Designing an antibody Fv against a Trichinellida cystatin domain-containing protein

The target is a cystatin domain-containing protein from Trichinellida: MSTVMCGGTSGERKPSDDEVELALKVKSDVESQLNRTFNTFKPTGVRTQVVAGVNYFFKVMVGDNEFVHLRVHRTLQRDVQLHGVQHGKKQEDELTYF

The starting Fv, with its heavy chain (HC) and light chain (LC) each numbered sequentially, is: VH: EVQLVESGGGLVQPKGSLKLSCAASGFTFSDAWLNWVRQAPGKGLEWVARIYRWKGKLVTYYADSVKDRFTISRDDSQSMLYLQMNNLKTEDTAMYYCVRDPGDYWGQGTSVTVSS VL: DIQMTQSPASLSASVGETVTITCRASGNIAVDLAWFQQKQGKSPQLLVYNAIRLMDGVPSRFSGSGSGTQYSLKINSLQPEDFGSYYCQHNGGRSSTFGGGTKLEIK

In silico complex, binder last:
């Protein structure tokens, strides 16, 4: 097994303030889909993929070493849509293009 | 066909007020993020203000240069965007454009001159 | 607020040349960068959005590139209709900022 990368996944970065705000726009949709209320919902990592709009893949801290990974689509017209949720994640889990 | 048509520009004295209008057609106005952008004669583009609706509430942002003097507003039932400009200064002299995000459609502009 | 530093302020070039215009952001703007062309006496037109995507109808001789804080617009094989002013824009979810512009003139 090759050396594990320190500090997370390749290509993941800290989200900008605008990206944090965008992730928070889907918080209620994530809560609804997972049937949970989150007192902590802190985006700590992001990757982007340029398509017709932008796909955002967020790593979001929701508890003590408890994370969710989100796929969020922003259209060219600024509509923000939750397209996928992966729960049961930890800090060391790689943020993928799912 | 998307159209944005500005009106209400003119000559106004310093410390005066003016209200600009933008009539929109050809798209779902209530879904749109809308902006005012201005251009002083012979100068570059300057973003002025933005308005959009999120979960029933209007969200607005302003450039520092116009904050507390200008008010952006919208009437979704009439597909109208407005800019109320108060306490005008000579540096507010510009062509004012109505712009839909992401900037794919611009109006022709309306001219504002602030002069004694 | 993000500041956008655009260079050069003016540029003279001949038809057929390749030119590059750059913008640097004061902080990470991810892919929220657009490029506009403005011809004398007309409203600006969107050329490139999301840093790299061409608007429909924009010739393929235009290309956008960059990420993070550094961005470029490249125009290959300049044509007579390409002369005018160019602006970059950070168009974030809150405020927006234009670069100072680049006037592209025929040599």
């Amino acid at each position: 097994m090759s050396t594990v990368m320190c500090g997370g996944t390749s290509g993941e970065r800290k989200p900008s303030d605008d990206e944090v705000e965008l992730a928070l726009k889907v918080k209620s949709d994530v809560e609804s889909q997972l049937n949970r209320t989150f007192n902590t919902f802190k985006p700590t990592g992001v990757r982007t993929q340029v398509v017709a709009g932008v796909n955002y893949f967020f790593k979001v801290m929701v508890g003590d070493n408890e994370f969710v990974h989100l796929r969020v689509h922003r259209t060219l017209q600024r509509d923000v849509q939750l397209h996928g949720v992966q729960h049961g994640k930890k800090q060391e889990d790689e943020l993928t293009y799912f | 066909e998307v159209q944005l048509v500005e009106s209400g520009g003119g000559l106004v004295q310093p410390k005066g007020s003016l209200k600009l209008s933008c009539a929109a057609s050809g798209f779902t106005f209530s879904d749109a993020w809308l902006n005012w952008v201005r251009q002083a004669p012979g100068k570059g583009l300057e973003w002025v203000a933005r308005i959009y609706r999120w979960k029933g509430k209007l969200v607005t942002y302003y450039a520092d240069s116009v904050k507390d003097r200008f008010t952006i507003s919208r009437d979704d039932s009439q597909s109208m965007l407005y800019l109320q400009m108060n306490n005008l200064k000579t540096e507010d002299t510009a062509m004012y454009y109505c712009v839909r995000d992401p900037g794919d459609y611009w109006g022709q502009g309306t001219s504002v001159t602030v002069s004694s | 607020d993000i500041q956008m530093t655009q260079s050069p302020a003016s540029l003279s070039a001949s038809v057929g040349e390749t030119v590059t215009i750059t913008c640097r952001a004061s902080g990470n703007i991810a892919v929220d960068l657009a490029w506009f062309q403005q011809k004398q006496g007309k409203s600006p037109q969107l050329l490139v959005y999301n840093a790299i995507r061409l608007m429909d109808g924009v010739p393929s001789r235009f290309s956008g590139s960059g990420s993070g804080t550094q961005y470029s617009l490249k125009i290959n094989s300049l044509q007579p209709e390409d002369f005018g002013s160019y602006y970059c824009q950070h168009n974030g979810g809150r405020s927006s900022t234009f670069g100072g512009g680049t006037k592209l003139e025929i040599k």

All structures and binding effects here are computed rather than measured, and may be mistaken.

What does LC G92D, in CDR-L3, do to the starting design? It is predicted to weaken binding greatly. The glycine backbone hydrogen-bonds to target R78, whereas the mutant cannot be placed reliably on the target. Aspartate may crowd the site or disfavor a loop shape that glycine allows, and LC G92 stays.

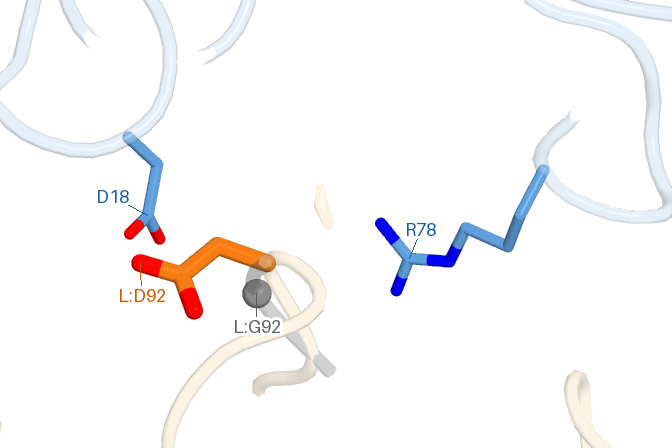
LC G92D is overlaid on the earlier pose, with the old residue gray, the new one orange, and target D18 and R78 blue. In every panel, a dashed line is a polar contact in that particular model; some don't hold up in repeat predictions, and the text doesn't count them.

Does lengthening an acidic side chain in CDR-H3, with HC D104E, matter? The predicted effect is positive. The aspartate only grazes target Q77 and the glutamate has no steady partner, so local contacts do not explain the gain. Elsewhere, HC Y52 now rests against target K25, and a backbone hydrogen bond to target D18 passes from LC G93 to LC R94. This mutant becomes the best design so far.

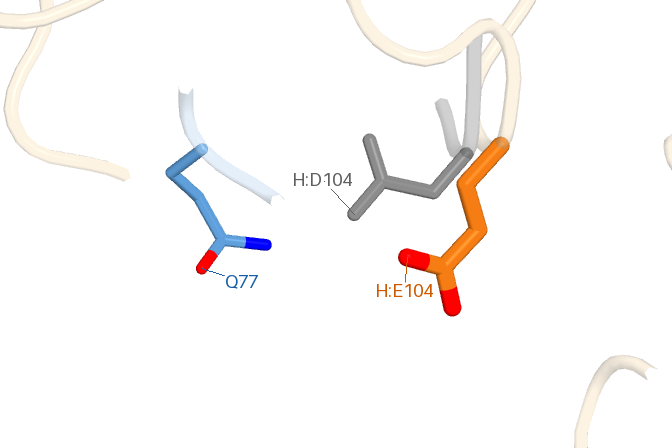
HC D104E is shown with target Q77.

What if HC K57T in CDR-H2 comes with LC N91H and S96A in CDR-L3? Predicted binding is much weaker, with no dependable pose, and all three are dropped. Of the original residues, only LC N91 has a steady target contact, a backbone hydrogen bond to R78. The bulkier histidine might displace that backbone, but its effect cannot be separated from the others.

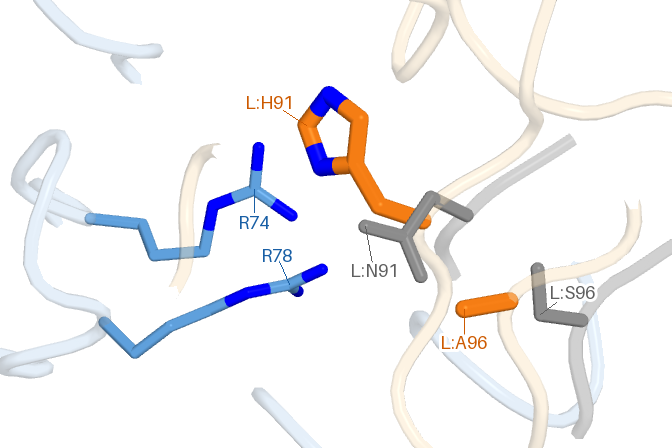
LC N91H and S96A appear with target R74 and R78.

How does HC P102S in CDR-H3 fare alongside LC G93E in CDR-L3? The pair is computed to be highly unfavorable and is not kept. Beforehand, the proline lies against target L76 and the glycine brushes target D18, E21 and R78. Afterwards the binding arrangement is uncertain. Proline and glycine both influence loop shape, so either substitution could be responsible.

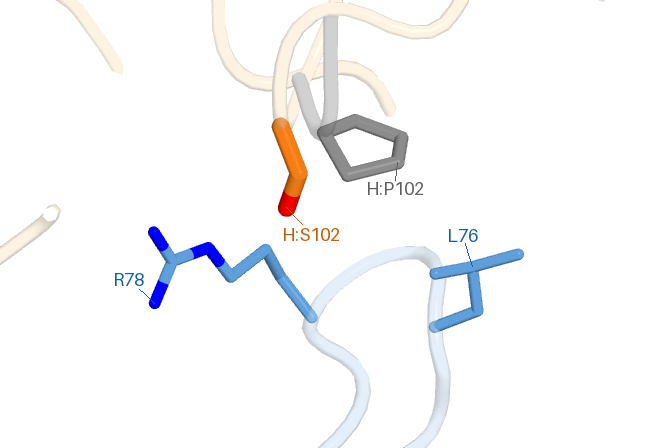
HC P102S is overlaid on the earlier pose beside target L76 and R78.

What comes of removing a charge from CDR-L2 with LC R53Q? The mutant is a poorer predicted binder. Arginine packs against target V50 and hydrogen-bonds to the backbone of V51, while glutamine only skims the target from V50 to G53. LC R94 also trades its backbone bond to target D18 for a salt bridge with E21. The shorter side chain seems to engage this edge less well in this design, so arginine stays.

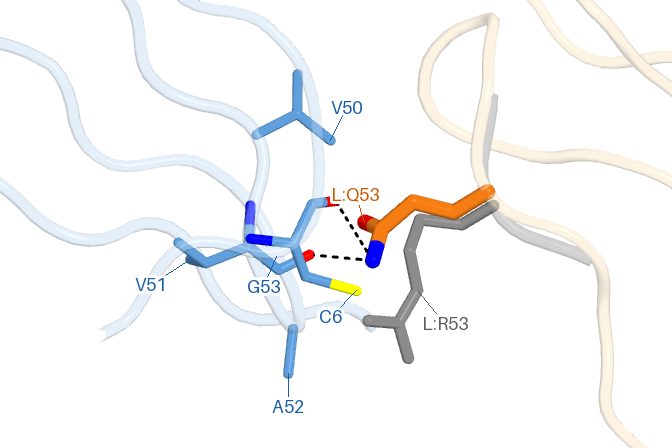
LC R53Q is shown with target C6, V50, V51, A52 and G53.

What is the effect of HC R50K and K55P in CDR-H2, plus LC N28L in CDR-L1? Together they are predicted to weaken binding sharply, and none is retained. Originally, HC R50 sits near the like-charged target R78, HC K55 hydrogen-bonds to target S28, and LC N28 lightly touches target R13 and S16. The mutant has no trustworthy pose. Proline cannot donate a hydrogen bond and may distort the loop, which is one possible cause.

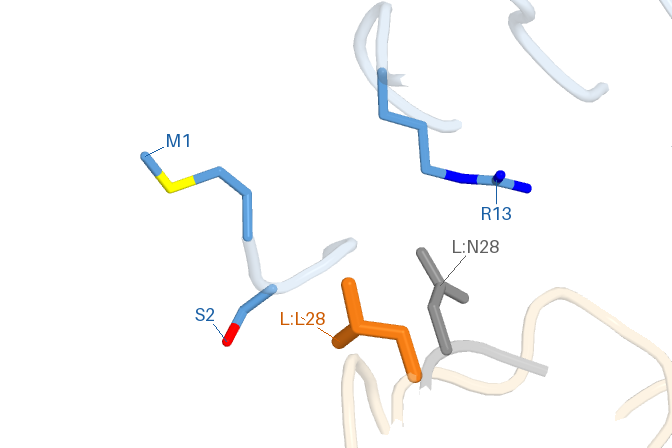
LC N28L appears with target M1, S2 and R13.

What happens when LC A30G and V31I in CDR-L1 accompany LC G93E? Predicted binding is much stronger. Where glycine made only glancing contact, LC E93 forms salt bridges with target K25, R74 and R78, packs against D18 and E21, and hydrogen-bonds to D18 through its backbone. An acid reaching into this basic cluster is the likeliest explanation, although it is not tested alone.

The other changes are subtler. LC G30 stays peripheral, like the alanine, and LC I31 keeps the valine's contact with target V54 but not V50. LC N28 gains packing on target S16 and a hydrogen bond to the K14 backbone, while LC R53 loses its packing on target V50. All three substitutions join HC D104E in the best design so far.

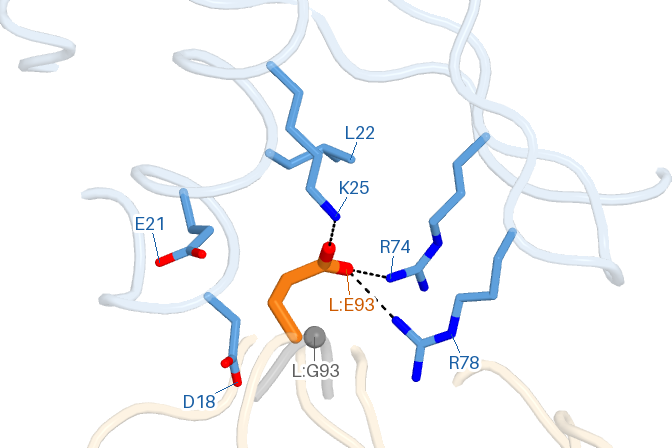
LC G93E is shown among target D18, E21, L22, K25, R74 and R78.

What does HC P102S do by itself? Its predicted effect is strongly negative, so proline stays. The ring rests on target L76, and with serine no reliable complex emerges. A small polar residue probably supplies neither the nonpolar surface that suits leucine nor the rigidity of proline. This suggests that HC P102S also drove the earlier loss when paired with LC G93E.

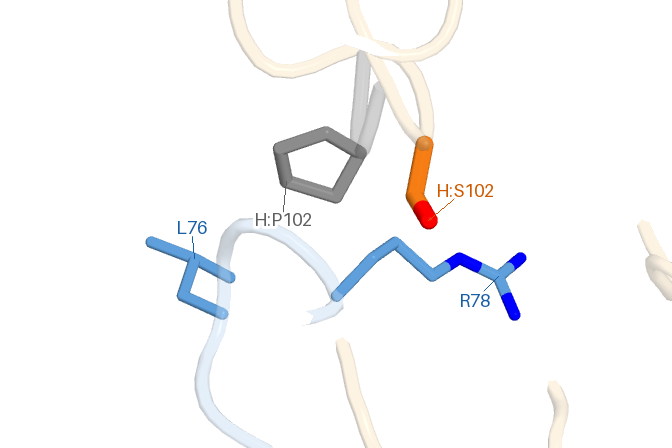
HC P102S is laid onto the earlier pose near target L76 and R78.

Does the picture change if HC P102S comes with LC D32N in CDR-L1 and LC I52A in CDR-L2? This mutant is a far poorer predicted binder than the best design so far, and is discarded. It removes the proline on target L76, the charge that pairs with target R74, and the isoleucine on target V50. Its pose is unresolved, and the serine alone could account for that.

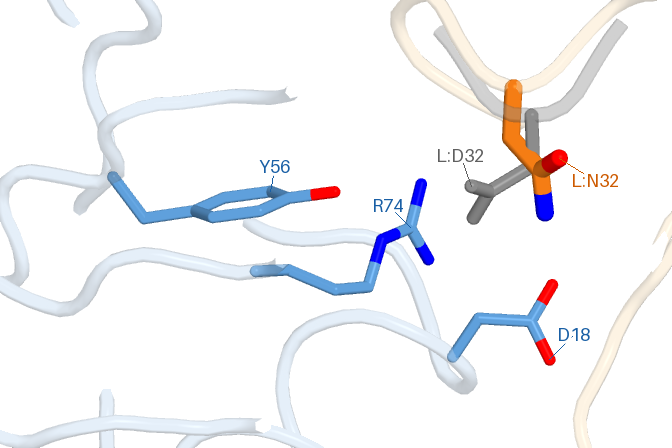
LC D32N is overlaid on the earlier pose with target D18, Y56 and R74.

And with just HC P102S and LC D32N? Predicted binding is again much weaker, and the pair is set aside. Retaining LC I52, the partner of target V50, does not restore a convincing pose. With the proline on target L76 gone, little can be learned about losing the salt bridge to target R74.

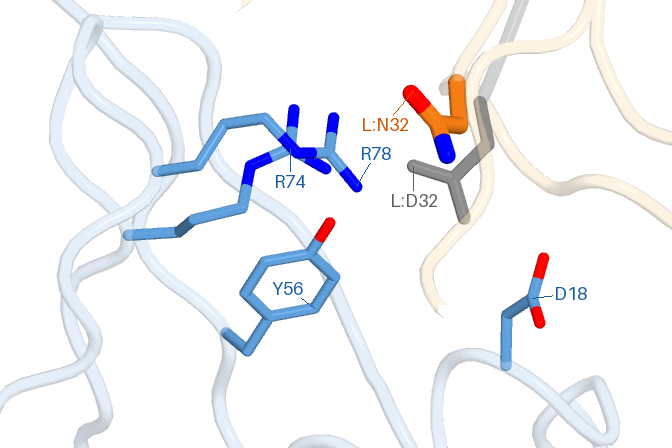
LC D32N appears with target D18, Y56, R74 and R78.

How about pairing HC P102S with LC R53Q? This is computed to be very unfavorable and is not adopted. In the best design so far, the proline meets target L76 and the arginine bonds to the target V51 backbone; the mutant's contacts are too uncertain to read. Each substitution has already had a negative predicted effect alone.

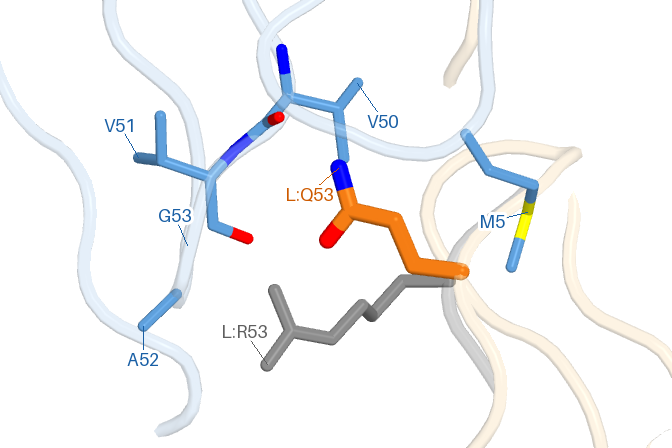
LC R53Q is laid onto the earlier pose beside target M5 and V50 through G53.

Do HC P102S, LC D32N and LC R53Q behave differently all together? They too are predicted to weaken binding greatly and are left behind. The partners of target L76, R74 and V51 change at once, and no clear pose results. Neither amide appears to compensate for the missing proline.

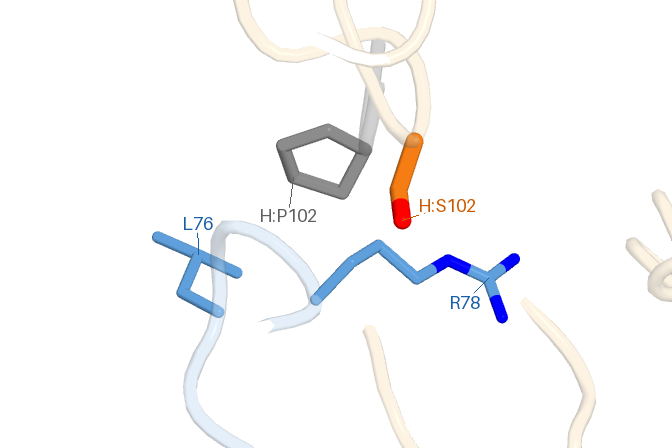
HC P102S is superimposed on the earlier pose with target L76 and R78.

What if LC D32N and R53Q instead accompany HC D101G in CDR-H3? The predicted effect is strongly negative, and nothing is carried forward. HC D101 forms a salt bridge with target R78, whereas glycine merely brushes Q77, and LC G92 also loses its bond to R78. LC N32 replaces the salt bridge to target R74 with hydrogen bonds to D18 and R74, and this time LC Q53 reaches target V50 and the V51 backbone. New contacts form, including a salt bridge from HC K55 to target D29, but the looser hold on R78 plausibly outweighs them.

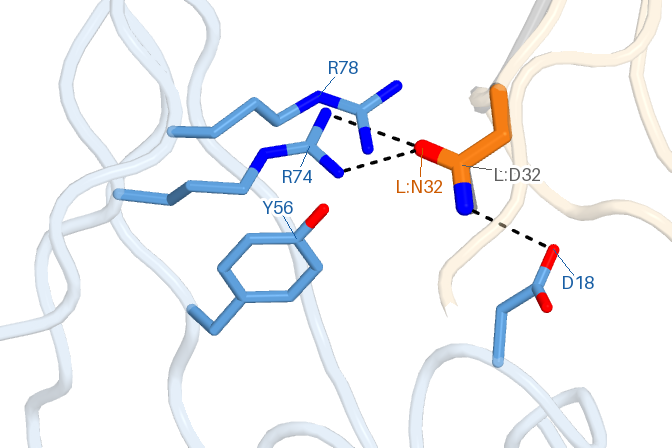
LC D32N is shown beside target D18, Y56, R74 and R78.

How do HC D101G and LC D32N fare with LC I52A as the third substitution? The result is a much poorer predicted binder, also discarded. The salt bridges from these positions to target R78 and R74, and the packing on V50, give way to faint contacts. LC G92 again loses its bond to target R78. Both HC D101G mutants point to the value of holding R78, though neither isolates that substitution.

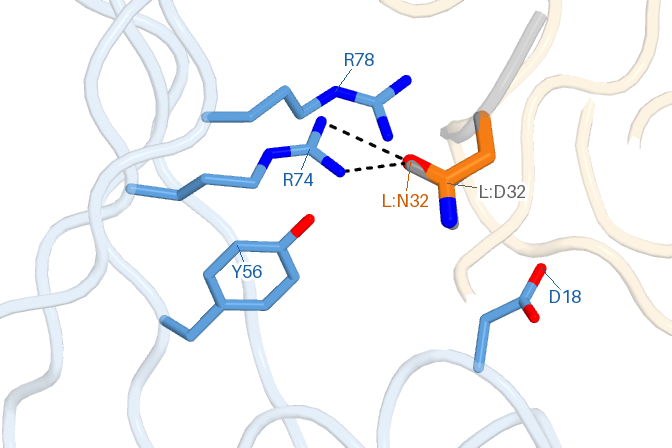
Target D18, Y56, R74 and R78 are drawn around LC D32N.

What follows from LC D32L combined with LC R53K? The pair is predicted to strengthen binding and enters the best design so far. LC D32 pairs with target R74 but also lies near the acidic target D18. Leucine gives up the salt bridge and packs against D18, so it may relieve repulsion while LC E93 still engages R74. LC K53 loses the arginine's backbone bond and only grazes target V50 and V51. Elsewhere, HC W54 gains packing on target V80, and LC N50 loses a hydrogen bond to target R74. Leucine seems the likelier contributor, but neither substitution is tested alone.

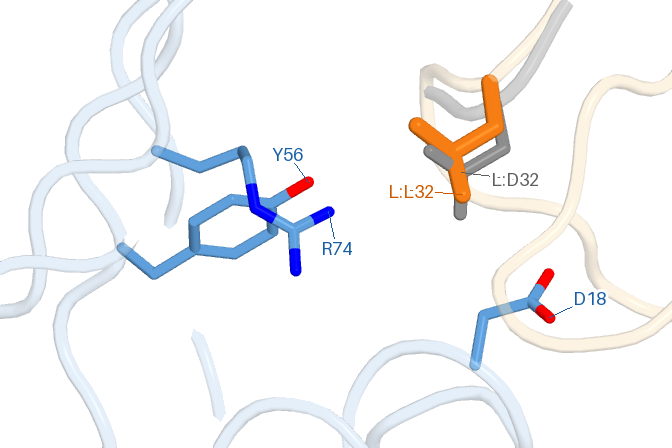
LC D32L is shown with target D18, Y56 and R74.

What do HC R50Y and W54R in CDR-H2 do together with LC N50S in CDR-L2? Predicted binding is far weaker, so they are not kept. Tyrosine removes the like charge near target R78 but finds no steady contact, and serine packs against target V50 where asparagine met V54. HC W54 covers target K25 and V80, while arginine keeps only K25, adding a hydrogen bond to its backbone. Exchanging a broad aromatic surface for a positive charge beside lysine may be costly, though the three effects are entangled.

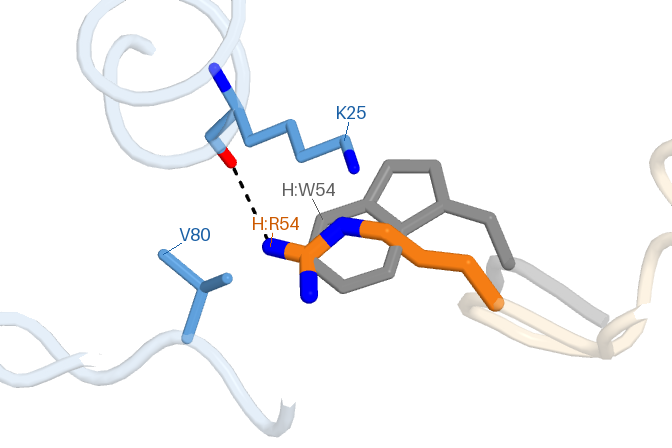
HC W54R appears with target K25 and V80.

The best design overall, a far better predicted binder than the start, carries HC D104E and LC A30G, V31I, D32L, R53K and G93E: VH: EVQLVESGGGLVQPKGSLKLSCAASGFTFSDAWLNWVRQAPGKGLEWVARIYRWKGKLVTYYADSVKDRFTISRDDSQSMLYLQMNNLKTEDTAMYYCVRDPGEYWGQGTSVTVSS VL: DIQMTQSPASLSASVGETVTITCRASGNIGILLAWFQQKQGKSPQLLVYNAIKLMDGVPSRFSGSGSGTQYSLKINSLQPEDFGSYYCQHNGERSSTFGGGTKLEIK

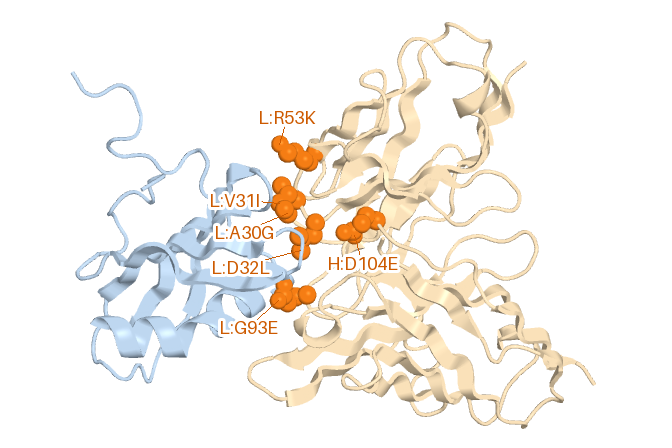
The whole final complex shows the target in pale blue and the binder in pale orange, with side chains that differ from the start as orange spheres.

The predictions favor a binder that meets the target's basic cluster with acids: LC E93 for target K25, R74 and R78, and HC D101 for R78. HC W33 and the backbones of LC N91 and G92 help hold that same arginine. Placement of the charge seems to matter, since the best design has a neutral leucine at LC 32, beside target D18. Glutamate is also favored at HC 104, for reasons the contacts leave unclear.

Around this center, the predictions favor nonpolar and aromatic packing: HC P102 and LC Y49 on target L76, LC I31 on target V54, LC I52 on target V50, and HC W54 on target K25 and V80. They argue most directly against serine at HC 102 and aspartate at LC 92, and less strongly against glutamine at LC 53. Combined mutants also suggest avoiding the loss of the acid at HC 101 or the aromatic ring at HC 54.